Mutating a minibinder against a pectinesterase inhibitor domain protein

The target was a pectinesterase inhibitor domain-containing protein from Solanoideae.

Target sequence: MENKGLFFLLLLIFCYMKNSNGDQIDDICKKNLDPNLCANSLRKDPKGSSDDFKGLANTILNQCLNNAKENLGQVQKLAPNKCQQICIQQYNLCINTYIPNSVTQLRSDQFTQAIGSILQSGDRALTCEDSCGQSQLSQKNNDFAHLVLVSADVLKTKLQ

Starting minibinder: MRRPLRESLRLAREVLAAFGPRGRAVAAETADDRDEDDFVDELVELARRDRRAGFLIRAFFAALSAEDYPDVAERFFDLYPERR

Computed backbone of the complex, before any changes:
Amino acid sequence: MENKGLFFLLLLIFCYMKNSNGDQIDDICKKNLDPNLCANSLRKDPKGSSDDFKGLANTILNQCLNNAKENLGQVQKLAPNKCQQICIQQYNLCINTYIPNSVTQLRSDQFTQAIGSILQSGDRALTCEDSCGQSQLSQKNNDFAHLVLVSADVLKTKLQ
Amino acid sequence: MRRPLRESLRLAREVLAAFGPRGRAVAAETADDRDEDDFVDELVELARRDRRAGFLIRAFFAALSAEDYPDVAERFFDLYPERR
């Protein structure tokens, strides 16, 4: 009887702690165009994030950076041709310019500019897709552009 | 708190204009201060015929949550291959 009371109390504490830890991510992501991808992306960086909005937003922008680097690696494995060279240029712009600019703008509370910069990265992937046409890169370009949209939705939650 | 659709559309136009020439072209395709349903219809039609403009349109109306404006949000996301 006393053991059952302690067990029930521990269950209540566990449920309370679980709800408290996930409430902000769930609140941000329930309004997102892809709530599951939003939540999974925000939970992937246990080192880099505080639980505050800027830490979470920085985490998903870093996921975009990692995805762009992965896609650049895949583009570099292709046979050299004009569309491959264009795609290298586009993903390098994401990695060296647009995603870093979005991060800097986020840190400076320039949320509208940060959204514009991350959207430029998505547009770079669509330029790659247009240059190569339908190809083995198409899934990667579209997945990256989708993650960019999810990230822009996260940034929009504090746009006032 | 639910943002009025007119205010969301105004903010979207401002960000589109700041994006650059393609964003300004998208913003210019629609009339200012028009009936909100007519403006949304014009954006849906533009997104259907121009995939690059459609990406930008989705980006700004993705902040329209399914809870607040489900019919509007659904119209834009139906235009593209599924990402769920």
């Amino acid at each position: 009887m006393e053991n059952k009371g302690l067990f029930f109390l521990l269950l209540l504490i566990f449920c309370y702690m679980k709800n408290s830890n996930g409430d902000q991510i769930d609140d941000i992501c329930k309004k997102n165009l892809d709530p599951n991808l939003c939540a999974n992306s925000l939970r992937k960086d246990p080192k880099g994030s505080s639980d505050d909005f800027k830490g979470l937003a920085n985490t998903i922008l870093n996921q975009c950076l990692n995805n762009a680097k992965e896609n650049l690696g895949q583009v570099q494995k292709l046979a050299p041709n004009k569309c491959q060279q264009i795609c290298i240029q586009q993903y390098n712009l994401c990695i060296n310019t647009y995603i870093p600019n979005s991060v800097t703008q986020l840190r400076s509370d320039q949320f509208t500019q940060a959204i514009g910069s991350i959207l430029q990265s998505g547009d770079r992937a669509l330029t790659c897709e247009d240059s190569c046409g339908q190809s083995q890169l198409s899934q990667k370009n579209n997945d990256f552009a989708h993650l960019v949209l999810v990230s822009a939705d996260v940034l929009k939650t504090k746009l006032q | 708190m639910r943002r009025p659709l007119r205010e969301s559309l105004r903010l979207a136009r401002e960000v589109l204009a700041a994006f650059g020439p393609r964003g300004r072209a998208v913003a210019a395709e629609t009339a200012d201060d028009r009936d909100e349903d007519d403006f949304v219809d014009e954006l849906v039609e533009l997104a259907r015929r121009d995939r690059r403009a459609g990406f930008l349109i989705r980006a700004f109306f993705a902040a329209l949550s399914a809870e607040d404006y489900p019919d509007v949000a659904e119209r834009f996301f139906d235009l593209y291959p599924e990402r769920r």

All structures and binding effects described here were predicted, not measured.

The first mutant combined Ala62 to Asp, Ser65 to Asp and Arg84 to Gln. In the binder's fourth helix, Ala62 touched target Leu33 and Ser65 touched target Lys31; Arg84 had no steady partner. The set was predicted to be harmful, and the starting design remained the template. No reliable pose emerged, perhaps because a carboxylate suited the leucine poorly.

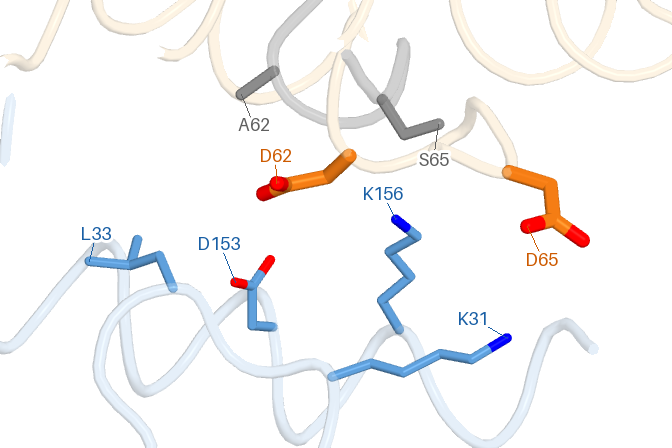
Ala62 to Asp and Ser65 to Asp near target Lys31 and Leu33, with old side chains gray, new ones orange and target residues blue. Here and below, any dashes link polar atoms that lie close in one sampled model; some don't hold up in repeat predictions, and the text doesn't count them.

Phe19 to Arg and Arg83 to Ala altered two binder loops. Phe19 lay against target Leu119, Gln120 and Asp123, with a backbone hydrogen bond to Gln120, while Arg83 touched target His146. This mutant underperformed in silico and could not be placed confidently. Losing the ring's nonpolar surface was a plausible cause.

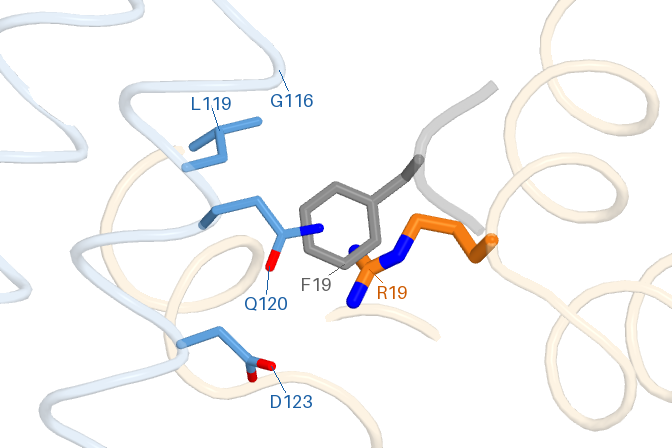
Phe19 to Arg, overlaid on the earlier pose beside target Leu119, Gln120 and Asp123.

Val26 to Ile changed a second-helix residue with no steady target contact, and Phe77 to Val shortened a fifth-helix residue touching target Leu33. A predicted gain made this the template. Neither new residue held a target contact, though binder Asp68 formed a salt bridge with target Lys31, so the benefit may have been indirect.

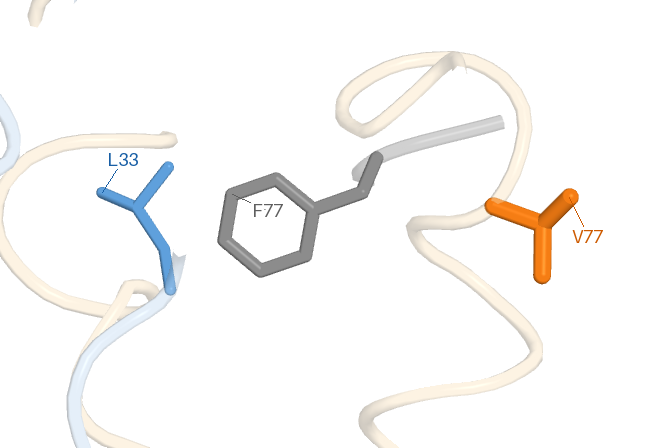
Phe77 to Val beside target Leu33.

Glu82 to Phe and Arg84 to Gln replaced two tail residues, both without steady partners. The pair was predicted to be neutral and was not kept. Phe82 reached target Asn142, Ala145, His146 and Leu149, and Gln84 grazed the surface, but the Asp68 salt bridge disappeared, possibly cancelling any benefit.

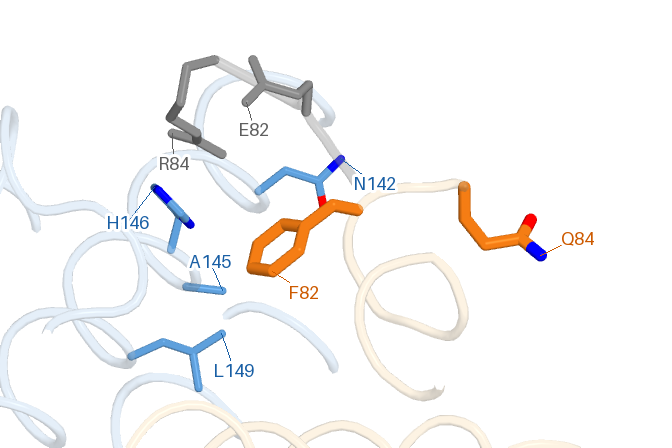
Glu82 to Phe and Arg84 to Gln near target Asn142, Ala145, His146 and Leu149.

Next came Ala62 to Ile, Ala63 to Arg and the reversion Val77 to Phe. Ala62 touched target Leu33, Ala63 brushed target Lys31, Asp153 and Lys156, and Val77 had no steady partner. The result was a large predicted gain and a new template.

The pose shifted. Ile62 spanned target Leu33, Leu149, Asp153 and Lys156, whereas Arg63 only skimmed target Thr112 and Leu159, and Phe77 held no contact. Binder Arg51, Phe55 and Ala66 picked up target Asn142, Val148 and Leu159, respectively, while binder Val15, Ala18 and Phe19 gave up some earlier contacts. Isoleucine probably filled nonpolar space that alanine could not, although its contribution was not isolated.

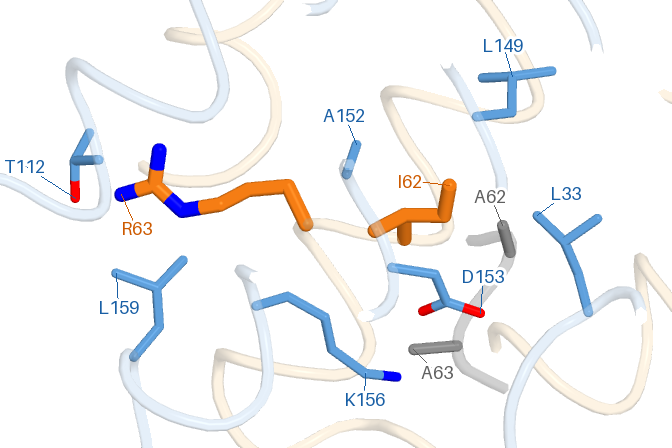
Ala62 to Ile and Ala63 to Arg among target Leu33, Leu149, Asp153, Lys156 and Leu159.

Ala18 to Phe, Arg51 to Ala and Glu82 to Lys each altered a contact residue. Ala18's backbone hydrogen-bonded to target Gln120, Arg51 touched target Asn142, and Glu82 now hydrogen-bonded to target His146. Together they were predicted to be strongly deleterious, leaving no dependable pose. Crowding at position 18 or the loss of either side-chain contact could have been responsible.

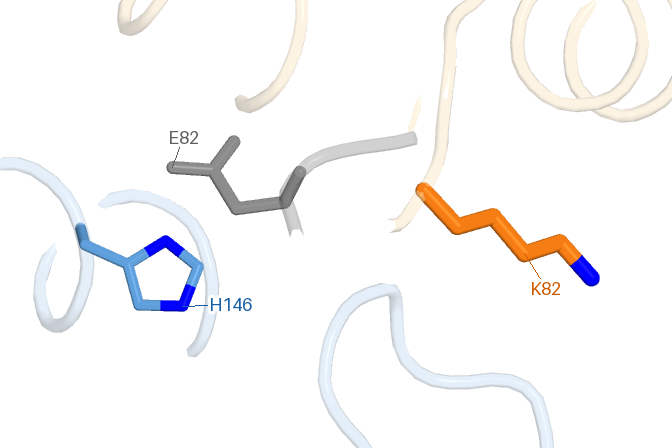
Glu82 to Lys, overlaid on the earlier pose beside target His146.

Glu74 to Asp, at a fifth-helix position without target contacts, was paired with Glu82 to Phe, replacing the hydrogen-bond partner of target His146. The mutant underperformed badly in silico. Phe82 touched only His146. Binder Arg51 traded target Asn142 for a salt bridge to Asp130, and binder Phe19 and Ala66 lost target Asp123 and Leu159, respectively. Aspartate favors helices less than glutamate and may have unsettled this end of the binder.

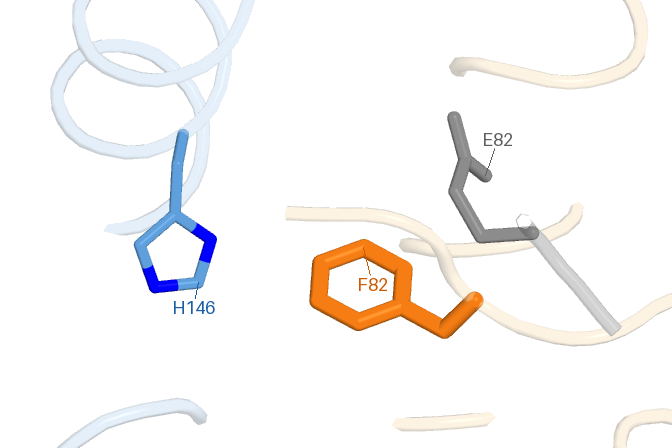
Glu82 to Phe beside target His146.

Another mutant carried Arg22 to Lys, Ala66 to Ile and Arg83 to Ser. Arg22 grazed target Asp130, Ala66 sat against target Lys156 and Leu159, and Arg83 had no steady partner. A large predicted loss followed, with no trustworthy pose. A branched side chain may have been too bulky at position 66.

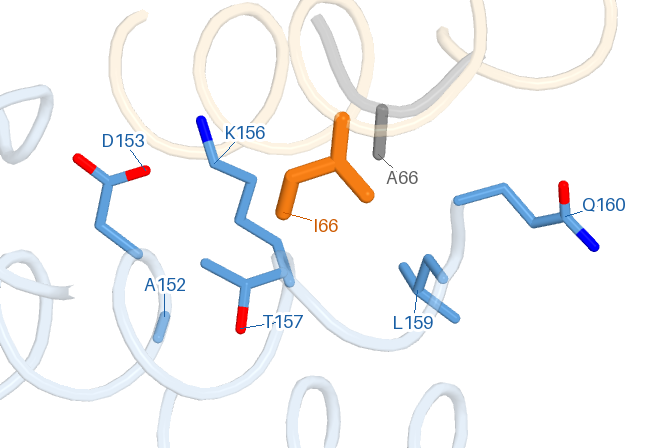
Ala66 to Ile, overlaid on the earlier pose near target Lys156 and Leu159.

Glu82 to Phe and Arg84 to Gln were then combined on the current template, where Glu82 bonded to target His146 and Arg84 had no steady partner. The pair was predicted to be beneficial and was carried forward. Phe82 nestled among target Leu33, Asp34, His146, Leu149 and Val150, while Gln84 stayed free. Binder Phe77 regained target Leu33 and Arg63 settled against target Leu159, although Arg51 lost target Asn142 and Arg52 stopped packing against target Thr127.

The ring seemed well matched to this largely nonpolar patch. Yet the same pair had been neutral before the pose shifted, and Phe82 had fared badly alongside Asp74, so any benefit apparently depended on context.

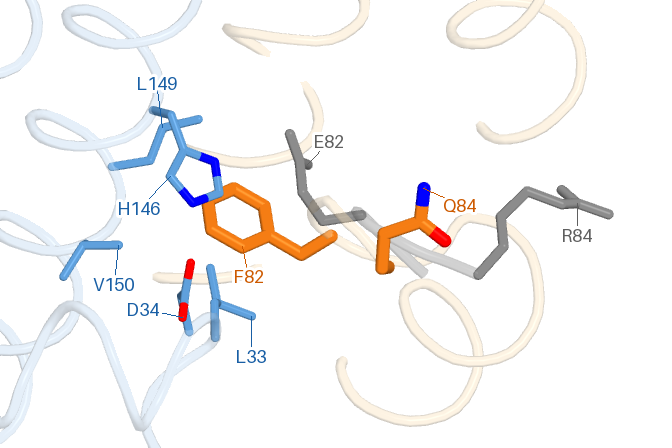
Glu82 to Phe and Arg84 to Gln, with target Leu33, Asp34, His146, Leu149 and Val150.

Asp50 to Ser and Leu64 to Ile changed a loop residue and a fourth-helix residue, neither in steady contact with the target. They were predicted to be very harmful, and no confident placement was found. Contacts did not explain this; the binding helix may have been disturbed from within.

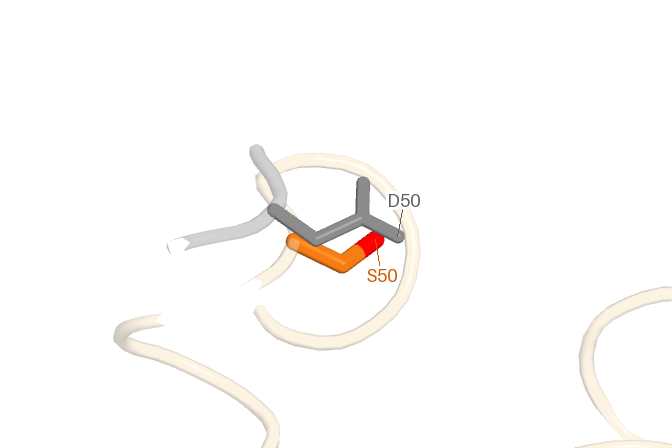
Asp50 to Ser, overlaid on the earlier pose, with no target residue nearby.

Ser8 to Leu, Asp32 to Arg and Glu36 to Pro also involved positions without target contacts. The predicted loss was large. The new residues stayed off the target, but binder Arg63 lost target Leu159, Ala66 lost target Lys156, and Ile62 exchanged target Asp153 for Ala152. A new salt bridge from binder Arg22 to target Asp130 evidently did not compensate.

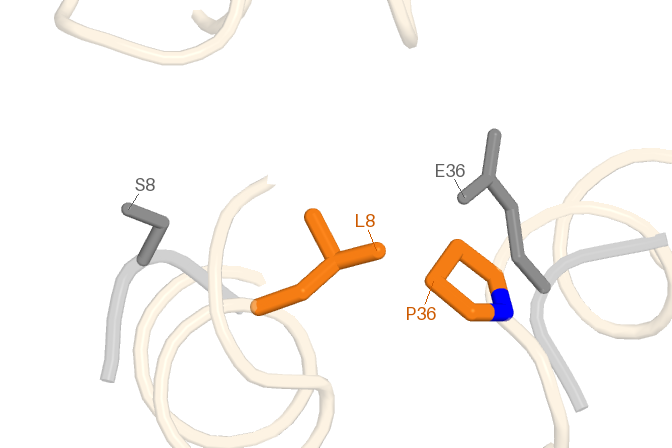
Ser8 to Leu and Glu36 to Pro, with no target residue nearby.

Val15 to Phe, Asp33 to Ala and Ser65 to Gly followed. Val15 brushed target Ile115 and Leu119, binder Asp33 had no partner, and Ser65 hydrogen-bonded to target Lys156. This combination was predicted to be highly deleterious. None of the replacements held a contact, Ala18 lost its bond to target Gln120, and Arg63 left target Leu159. Glycine removed the hydroxyl and may also have loosened the helix.

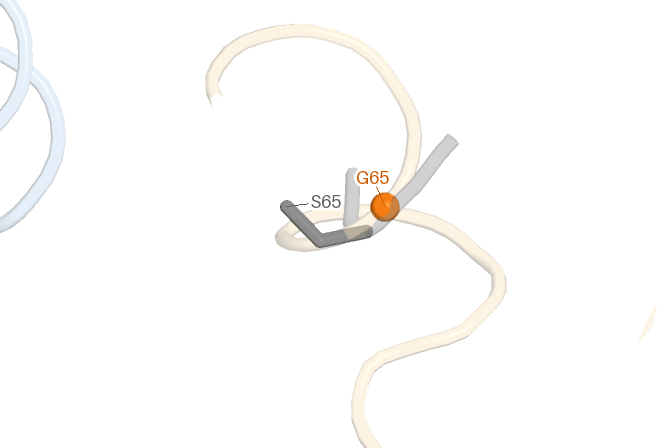
Ser65 to Gly, with no target residue close enough to draw.

Leu9 to Lys and Ile57 to Thr made two helical positions more polar, neither of them touching the target. They were predicted to be harmless, but the template stayed. Both remained off the interface. Binder Arg51 gained target Leu126, Asn142 and a salt bridge to Glu129, perhaps offsetting the loss of Ala18's hydrogen bond.

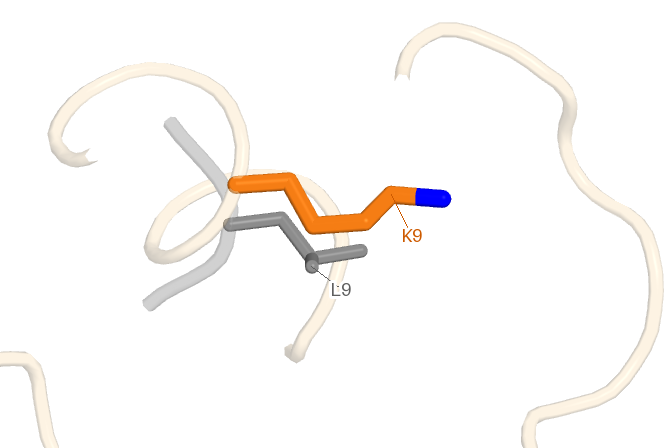
Leu9 to Lys, with no target residue nearby.

Ala28 to Asp, Asp33 to Ala and Asp68 to Gly redistributed charge among binder residues lacking steady target contacts. The mutant underperformed by a wide margin in silico. Binder Arg22 gained a salt bridge, but Ala18, Ile62 and Arg63 lost target Gln120, Asp153 and Leu159, respectively. The new residues made no contacts, suggesting an indirect effect.

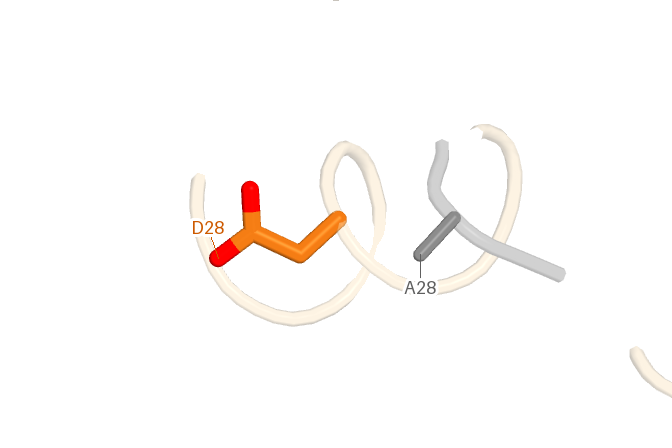
Ala28 to Asp, with no target residue nearby.

Ala53 to Leu, in the fourth helix, came with Tyr69 to Phe in the following loop; neither original residue contacted the target. A large predicted loss resulted, without a credible pose. The contacts offered no explanation, though leucine may have crowded the binder's own fold.

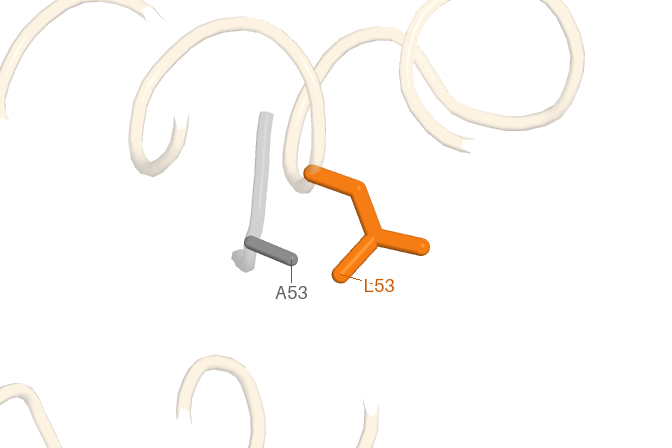
Ala53 to Leu, with no target residue nearby.

Ser65 to Gly was next paired with Glu74 to Asp. Ser65 bonded to target Lys156, whereas Glu74 had no target partner. The pair was predicted to be severely harmful, and the pose became uncertain. Both mutations lowered helix propensity, a possible common cause.

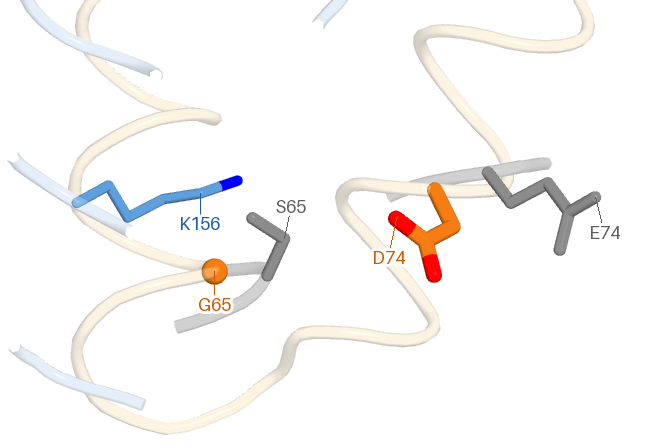
Ser65 to Gly and Glu74 to Asp, with target Lys156.

Thr30 to Val and Asp71 to Glu, both at positions without target contacts, accompanied Ser65 to Gly at the contact with target Lys156. This mutant underperformed sharply in silico. Gly65 only grazed the lysine, and Ala18 and Arg63 again lost their target partners. Every mutant with Gly65 had fared poorly, which implicated glycine without isolating it.

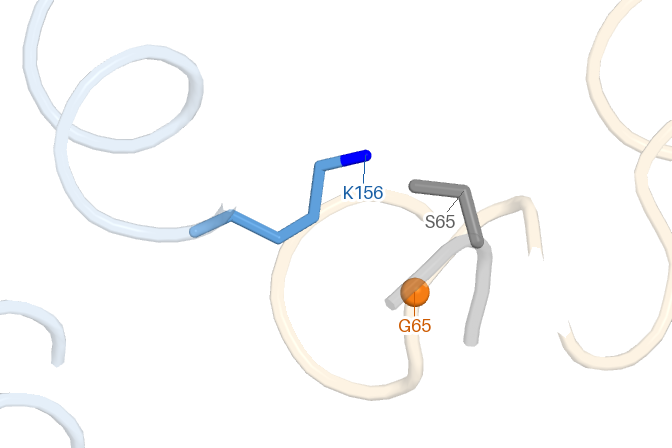
Ser65 to Gly beside target Lys156.

Ala31 to Asp, Glu42 to Arg and Asp71 to Glu changed binder positions with no steady target contacts. They were predicted to be strongly deleterious. The replacements stayed off the interface, yet Phe82 lost target Asp34 and Val150, for reasons the contacts did not reveal.

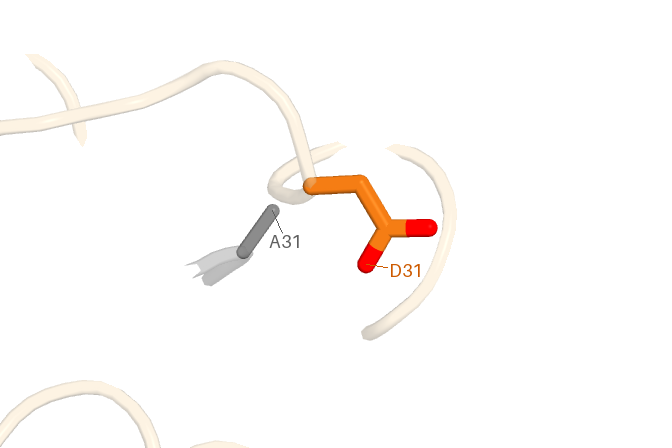
Ala31 to Asp, with no target residue nearby.

The best design carried Val26 to Ile, Ala62 to Ile, Ala63 to Arg, Glu82 to Phe and Arg84 to Gln, with Phe77 restored. It far outperformed the start in silico, with a confidently predicted interface.

Final sequence: MRRPLRESLRLAREVLAAFGPRGRAIAAETADDRDEDDFVDELVELARRDRRAGFLIRAFFIRLSAEDYPDVAERFFDLYPFRQ

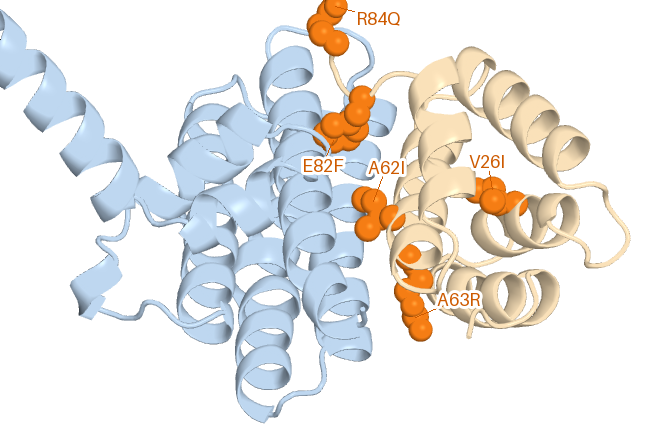
The final complex, with the target pale blue, the binder pale orange and side chains differing from the start as orange spheres.

The predictions favored a binder whose fourth helix laid nonpolar side chains along the target's helices. Phe55 covered target Leu119, Leu126, Val148 and Leu149, flanked by Ala59 and Arg58, while Ile62 bridged target Leu33 and Leu149. Aromatic residues filled out the edges: Phe19 at target Leu119, Phe77 at target Leu33 and, in this pose, Phe82 between target Leu33, His146 and Val150.

The favored polar anchors were a positive Arg52 facing target Asp123 and Asp130, the Ser65 hydroxyl at target Lys156, and the Ala18 backbone at target Gln120. Arg63 and a small Ala66 met target Leu159. Though never tested singly, charge at positions 19 or 62, bulk at 18 or 66, glycine or aspartate at 65, and aspartate at 74 all accompanied predicted losses. So did most mutants altered only outside the interface, suggesting that the scaffold needed preserving as carefully as the contacts.